# A helical minibinder against a Lactococcus XRE-family regulator

## The starting design

The starting design was a 63-residue minibinder with two helices, modelled against a Lactococcus transcriptional regulator with an XRE-family helix-turn-helix (HTH) domain. All structures and binding outcomes described here were computed, and none was measured in an assay.

Target sequence: MSGHLGNKEVMAENLKRYMNMYGLDRKDIAEIAGVSYFTVRDWLVARTYPRIDKIEILANHWNISKADLVEPESERPKPPTPIIEEITKISSQLEEPRQKLVLDTANSQLEEQKEEQKKKQVISLPNDDTSPLTEEELQEAVDQAVAFDGKPFDDREKEIVKQLLRQAWEEKHGQG

Starting binder sequence: SYIDVEALSNRQLEIIINMFEAAVDVYDAMAEQGLTPEQQAQYEQYKEEMLRALRERVRRRRQ

Predicted starting complex, target first:
Amino acid sequence: MSGHLGNKEVMAENLKRYMNMYGLDRKDIAEIAGVSYFTVRDWLVARTYPRIDKIEILANHWNISKADLVEPESERPKPPTPIIEEITKISSQLEEPRQKLVLDTANSQLEEQKEEQKKKQVISLPNDDTSPLTEEELQEAVDQAVAFDGKPFDDREKEIVKQLLRQAWEEKHGQG
Amino acid sequence: SYIDVEALSNRQLEIIINMFEAAVDVYDAMAEQGLTPEQQAQYEQYKEEMLRALRERVRRRRQ
Repeated sequence: MSGHLGNKEVMAENLKRYMNMYGLDRKDIAEIAGVSYFTVRDWLVARTYPRIDKIEILANHWNISKADLVEPESERPKPPTPIIEEITKISSQLEEPRQKLVLDTANSQLEEQKEEQKKKQVISLPNDDTSPLTEEELQEAVDQAVAFDGKPFDDREKEIVKQLLRQAWEEKHGQG
Repeated sequence: SYIDVEALSNRQLEIIINMFEAAVDVYDAMAEQGLTPEQQAQYEQYKEEMLRALRERVRRRRQ
């Protein structure tokens, strides 16, 4: 284990799990932890292990314990029977008007959760325009990179970069 | 030789950050088969441009 006593693979798996739970990407983690994007990337590929102060920052951000990051999920206290299964079982026994009340409550809770998740994201820039990218914007971004360094992507590489940019933009803003 | 990230609008800055991340991903995949010296230099340029853009985004958020 490089630099720490923890298991790098366990840490990487736990980080990915909490990132996915809160809709955070590598850039978000880098800003939260105060490290470079590539430092976070090394954590996520299990090449390096975060220092304890970074683990504390992330645990506090997610309101979890350090143990939730450093220990295998399989060795954490096992949750009871999945609550979704219990909700399904009980709801199937209800008359329709009562099922509607359960549904209304679930929708309300989902909206509250979405709002809380927005608050945990790295703060967006003021007046950030999140509308879908146009093809002109995609093409300009790729062409601008070529122009300033003098080395072109070929046409195939340009299409790959545009596809990745479109996907990343939609992931961040398309649920908006 | 580097983009003037301070001159970009907030939307342009976000687009460029994601574009450089995508470019780095392309070069990461290429690196598995080996990069030419020219490609290696381009890869390092894209990584540095990405970091410069991210630092500018942090600077703006602290205003």

Binder helix 1 lay along the target's C-terminal region, with R11 reaching an acidic loop and I15, M19 and A22 meeting nonpolar side chains. Binder E21, V24 and D28 faced the target's N-terminal region, as did much of helix 2, which covered target K27, Y37 and F38. Helix 2 also reached target F148 and F153. Each variant was made from, and compared with, the best design so far, called the incumbent.

## The target's Y37 patch and acidic loop

M50Y was strongly disfavored by the calculation. Binder M50, in helix 2, had packed against target K27 and Y37, whereas the variant could not be placed reliably. A rigid aromatic ring may not fit where flexible methionine did.

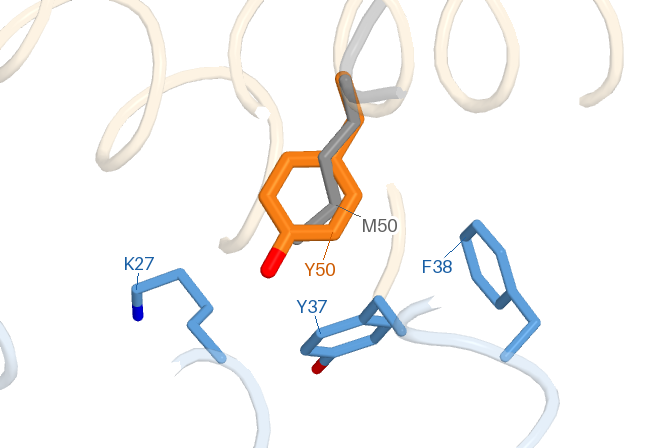
M50Y on the incumbent's pose near target K27, Y37 and F38, with the old side chain gray, the new one orange and target residues blue. The close-ups each come from a single predicted structure, whose polar contacts are dashed; some don't hold up in repeat predictions, and the text doesn't count them.

The calculation disfavored R11Q. In helix 1, arginine had formed salt bridges with target D129 and E137, and hydrogen bonds with the S131 side chain and the backbone of D129, S131 and P132. No dependable pose emerged with glutamine, which is shorter and neutral and probably could not sustain this network.

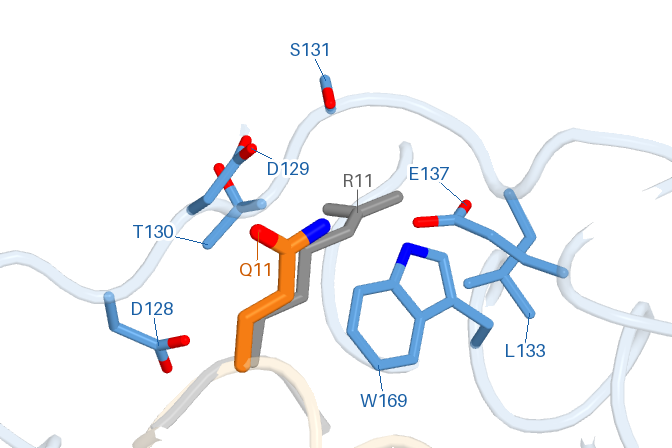
R11Q on the incumbent's pose, with target D129, S131, L133 and E137.

## The surfaces around target W169, F38 and Q144

E14R was disfavored. The helix 1 glutamate had rested against target W169, and with arginine the binder's placement became uncertain. A long, positive side chain may be unwelcome so near target K172.

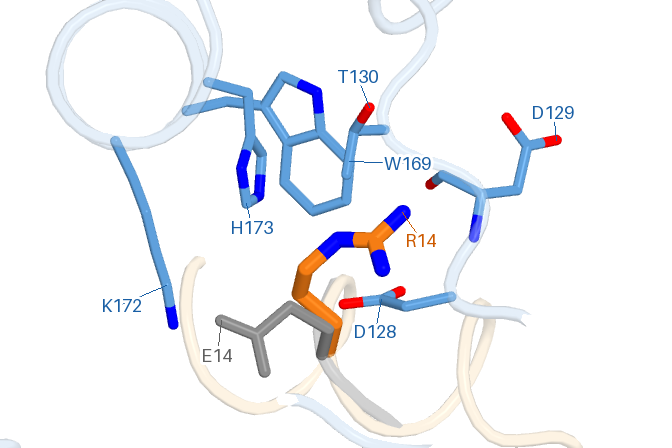
E14R on the incumbent's pose, with target D128, W169, K172 and H173.

E14D was favored and became the incumbent. Aspartate kept the contact with target W169 and added a hydrogen bond to H173, perhaps because the shorter side chain positioned its carboxylate better. Farther away, binder R57 gained a salt bridge with target E31, and binder R57 and R61 gained hydrogen bonds to the target backbone, so the benefit may not have been purely local.

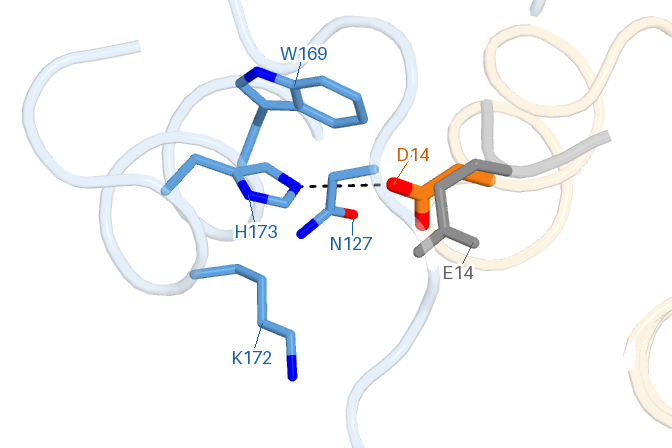
E14D beside target N127, W169, K172 and H173.

K47W was heavily disfavored. Binder K47 had lain against target F38 from helix 2, and the variant yielded no trustworthy pose. The bulky indole may have been too large for a space that suited lysine's slender chain.

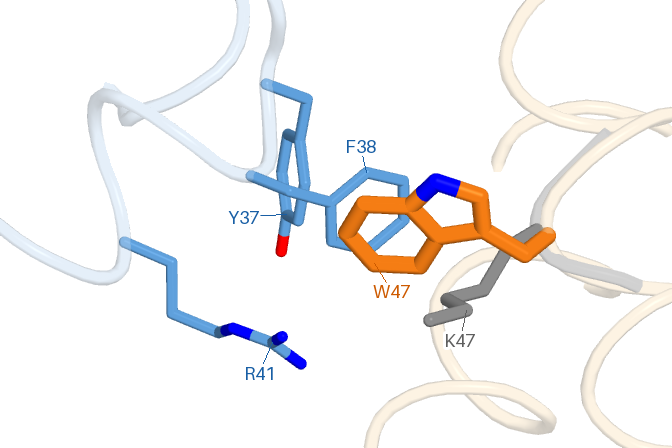
K47W on the incumbent's pose, with target Y37, F38 and R41.

The calculation strongly disfavored I3L. Isoleucine in the binder's N-terminal loop had packed against target Q144, while the leucine variant had no well-defined placement. Branching close to the backbone may matter here, although this modest contact does not account for so large an effect.

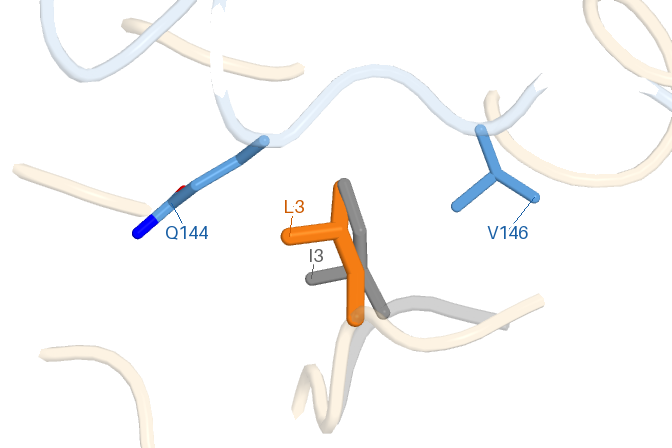
I3L on the incumbent's pose, with target Q144 and V146.

## The middle of helix 1 and its target neighbors

D14L+N18E+Q45H was favored, and all three mutations were carried forward. Binder L14 kept the packing on target W169 but gave up the hydrogen bond to H173. Binder N18 had by then only grazed target K27, L165, A168 and W169, whereas E18 formed a salt bridge with K27. In helix 2, Q45 had scarcely reached target V146, and H45 packed against F148.

The new charge pair and ring contact plausibly outweighed the lost bonds, which included one from binder R57 to the target backbone. No single mutation could be credited.

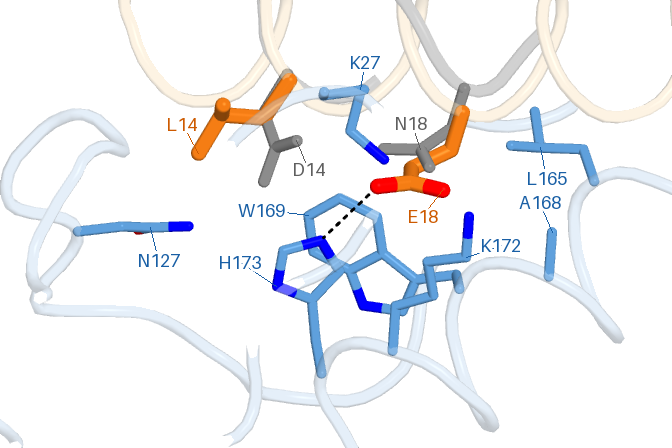
N18E and D14L among target K27, L165, W169, K172 and H173.

Q12E was disfavored. The helix 1 glutamine had made only glancing contact with target E140. The variant adopted a different pose, in which E12 formed a salt bridge with target R156 and packed on I160, but also lay near the like charge of D154. An added negative charge beside target E140 may have discouraged the original arrangement.

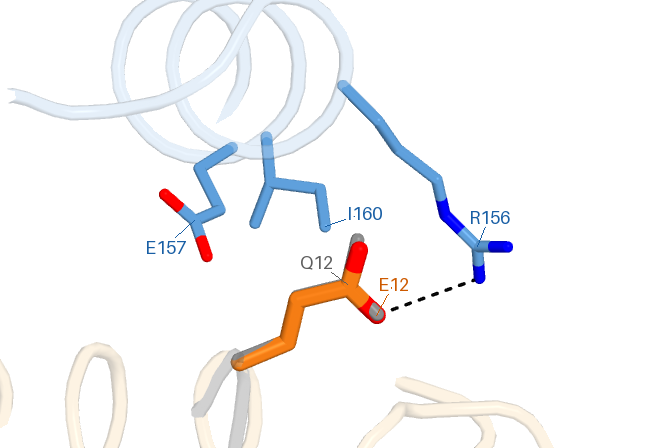
Q12E with the old binder laid onto the new pose, near target R156, E157 and I160.

E18P was disfavored by a wide margin. The salt bridge to target K27 disappeared, and the binder took up another pose with P18 against target Q121. Proline lacks both the charge and a backbone amide hydrogen, so it probably also distorted helix 1.

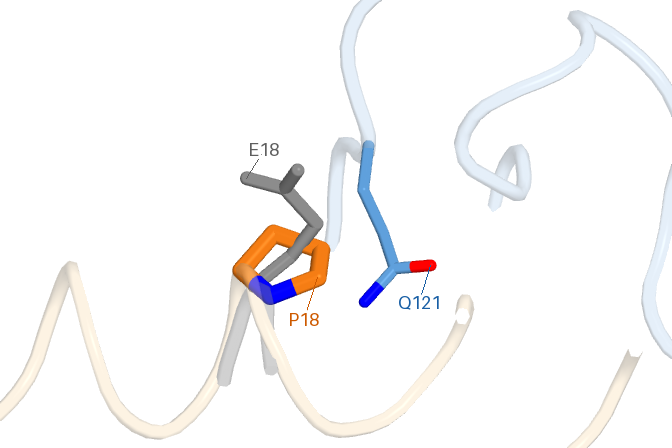
E18P with the old binder laid onto the new pose, beside target Q121.

The calculation favored A23L, which joined the incumbent. Binder A23 had no steady contact at this stage, while leucine reached target V161. The larger nonpolar side chain probably filled space against this hydrophobic surface. Elsewhere, binder R61 gained packing on target P126, N10 lost its contact with target L125, and E21 no longer sat near the like charge of target D25.

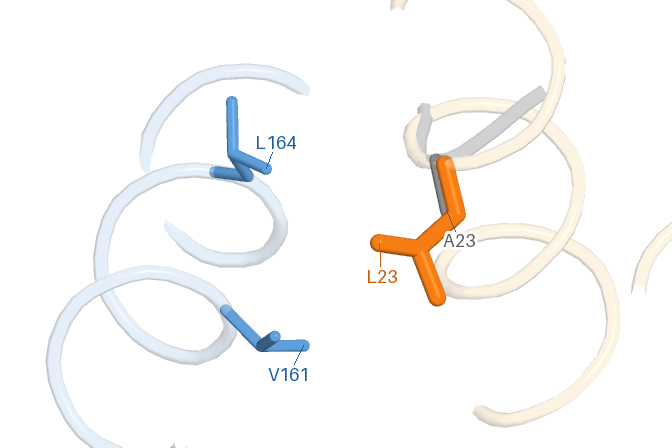
A23L facing target V161 and L164.

M19L was neither favored nor disfavored, and methionine was retained. Binder M19 had packed against target A141, V142, V161 and L165, of which leucine kept A141 and L165. Binder A41 and Q42 also lost contacts with the target loop around F148, while E21 gained packing on target K27. The site apparently tolerated a shorter hydrophobic residue.

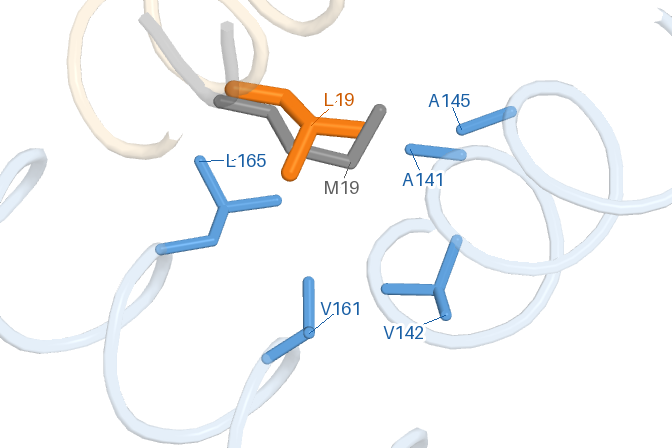
M19L among target A141, V142, A145, V161 and L165.

## The binder's N-terminus and the interface rim

I3V left the prediction essentially unchanged and was not kept. Valine packed on target Q144 as isoleucine had, and new hydrogen bonds from binder E18 to target H173 and from binder H45 to the target V146 backbone brought no net gain. Valine shares the β-branching of isoleucine, which may explain why it was tolerated when leucine was not.

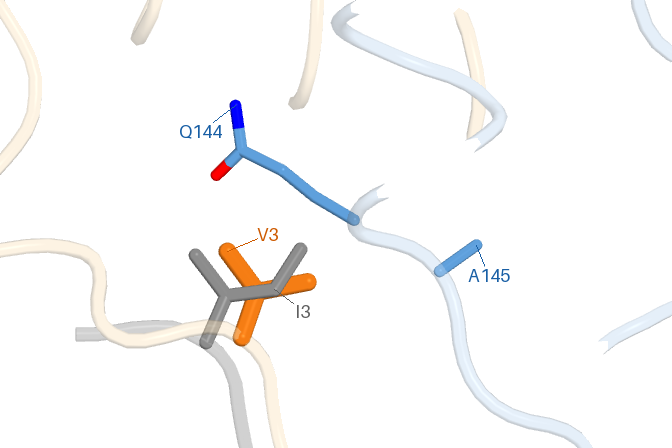
I3V beside target Q144 and A145.

The calculation was indifferent to S1A, so serine stayed. Either residue at the binder's tip only brushed target V146, and the hydroxyl seemed to contribute little.

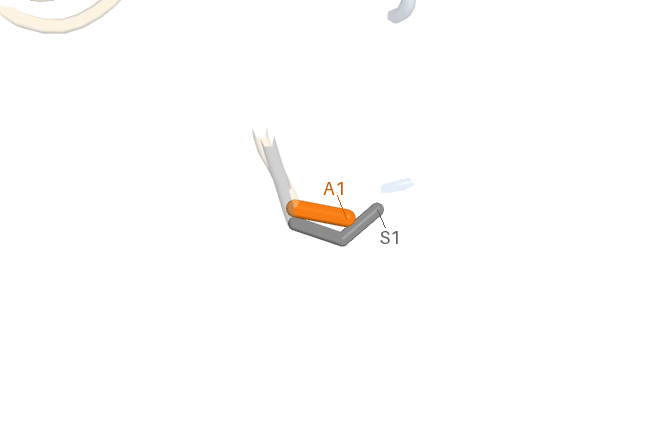
S1A, with no target residue close enough to be drawn.

D25N was also neutral and was not adopted. Aspartate and asparagine at this helix 1 position both lay at the edge of contact with target R26 and Y37. The charge was probably too loosely engaged for its removal to matter.

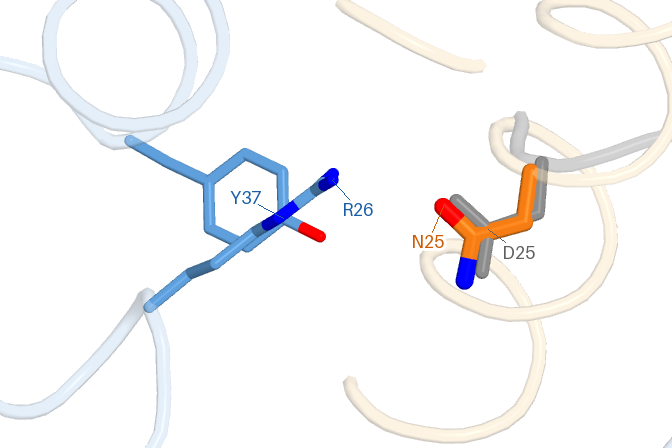
D25N near target R26 and Y37.

## The face toward target W169 and K172, and helix 2

L14I made no appreciable difference, and leucine remained. Both isomers packed against target D128 and W169, suggesting that this site was insensitive to branching. Nearby, binder E18 exchanged its salt bridge with target K27 for packing and a hydrogen bond with H173.

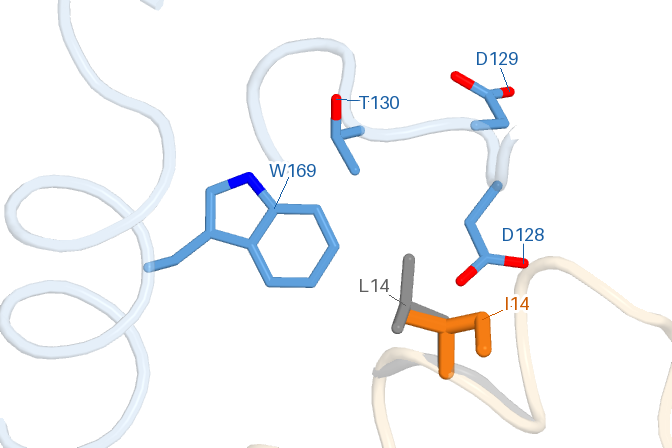
L14I beside target D128, D129, T130 and W169.

E18D+E21Y+H45N was disfavored. Binder E18 and E21 had each formed salt bridges with target K27 and K172, and E21 had also hydrogen-bonded to target Y37. In a shifted pose, D18 retained packing on target W169 and bonded to H173, while Y21 merely packed against K172. Binder N45 lost the contact that histidine had made with target F148, and V24 came away from target F38. Losing the salt bridges was a plausible cause, but the mutations were not tested separately.

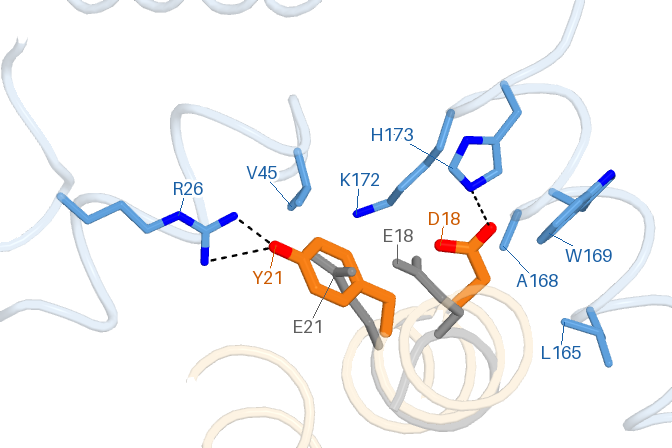
E18D and E21Y, with target R26, L165, W169, K172 and H173.

R52I was favored by the calculation and became the incumbent. Neither residue at this helix 2 position made steady contact with the target. Binder E18 gained a hydrogen bond to target H173 but approached the like charge of target D25, and binder I17 and E21 lost interactions with target K27. These changes did not clearly explain the outcome, which may have reflected an effect within the binder.

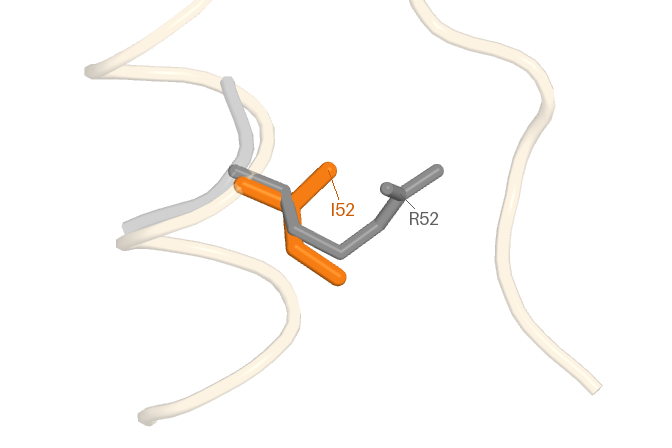
R52I, with no target residue close enough to be drawn.

## The resulting interface

The best design overall carried E14L+N18E+A23L+Q45H+R52I relative to the start. The calculation strongly favored it over the starting design and predicted its interface with confidence.

Final binder sequence: SYIDVEALSNRQLLIIIEMFEALVDVYDAMAEQGLTPEQQAQYEHYKEEMLIALRERVRRRRQ

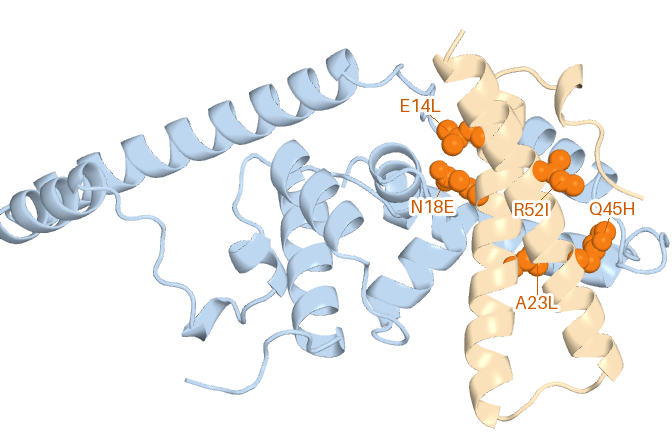
The whole final complex, with the target pale blue, the binder pale orange and side chains that differ from the start shown as orange spheres.

The predictions favored a binder that bridged the target's N-terminal and C-terminal regions. On helix 1, they favored arginine at position 11, against target D129 and E137, and nonpolar residues along the target's hydrophobic surface. Binder I15 met target L133 and W169, methionine or leucine at 19 met target A141 and L165, and leucine at 23, preferred over alanine, met target V161 and L164. Position 14 accepted aspartate, leucine or isoleucine against target W169. Glutamates at 18 and 21 suited target K27 and K172, and histidine at 45 suited target F148, although the evidence for these came largely from combined mutations.

Against target Y37 and F38, the predictions favored keeping the flexible M50 and K47, with binder L51 and L54 packed alongside. Binder D28, R57 and R61 supplied further salt bridges to the target, though these were not varied. Position 3 appeared to need a β-branched residue, and isoleucine was preferred to arginine at 52 for unclear reasons. The substitutions to avoid, by these calculations, were large aromatics at 47 or 50, proline at 18, leucine at 3, glutamine at 11, glutamate at 12 and arginine at 14.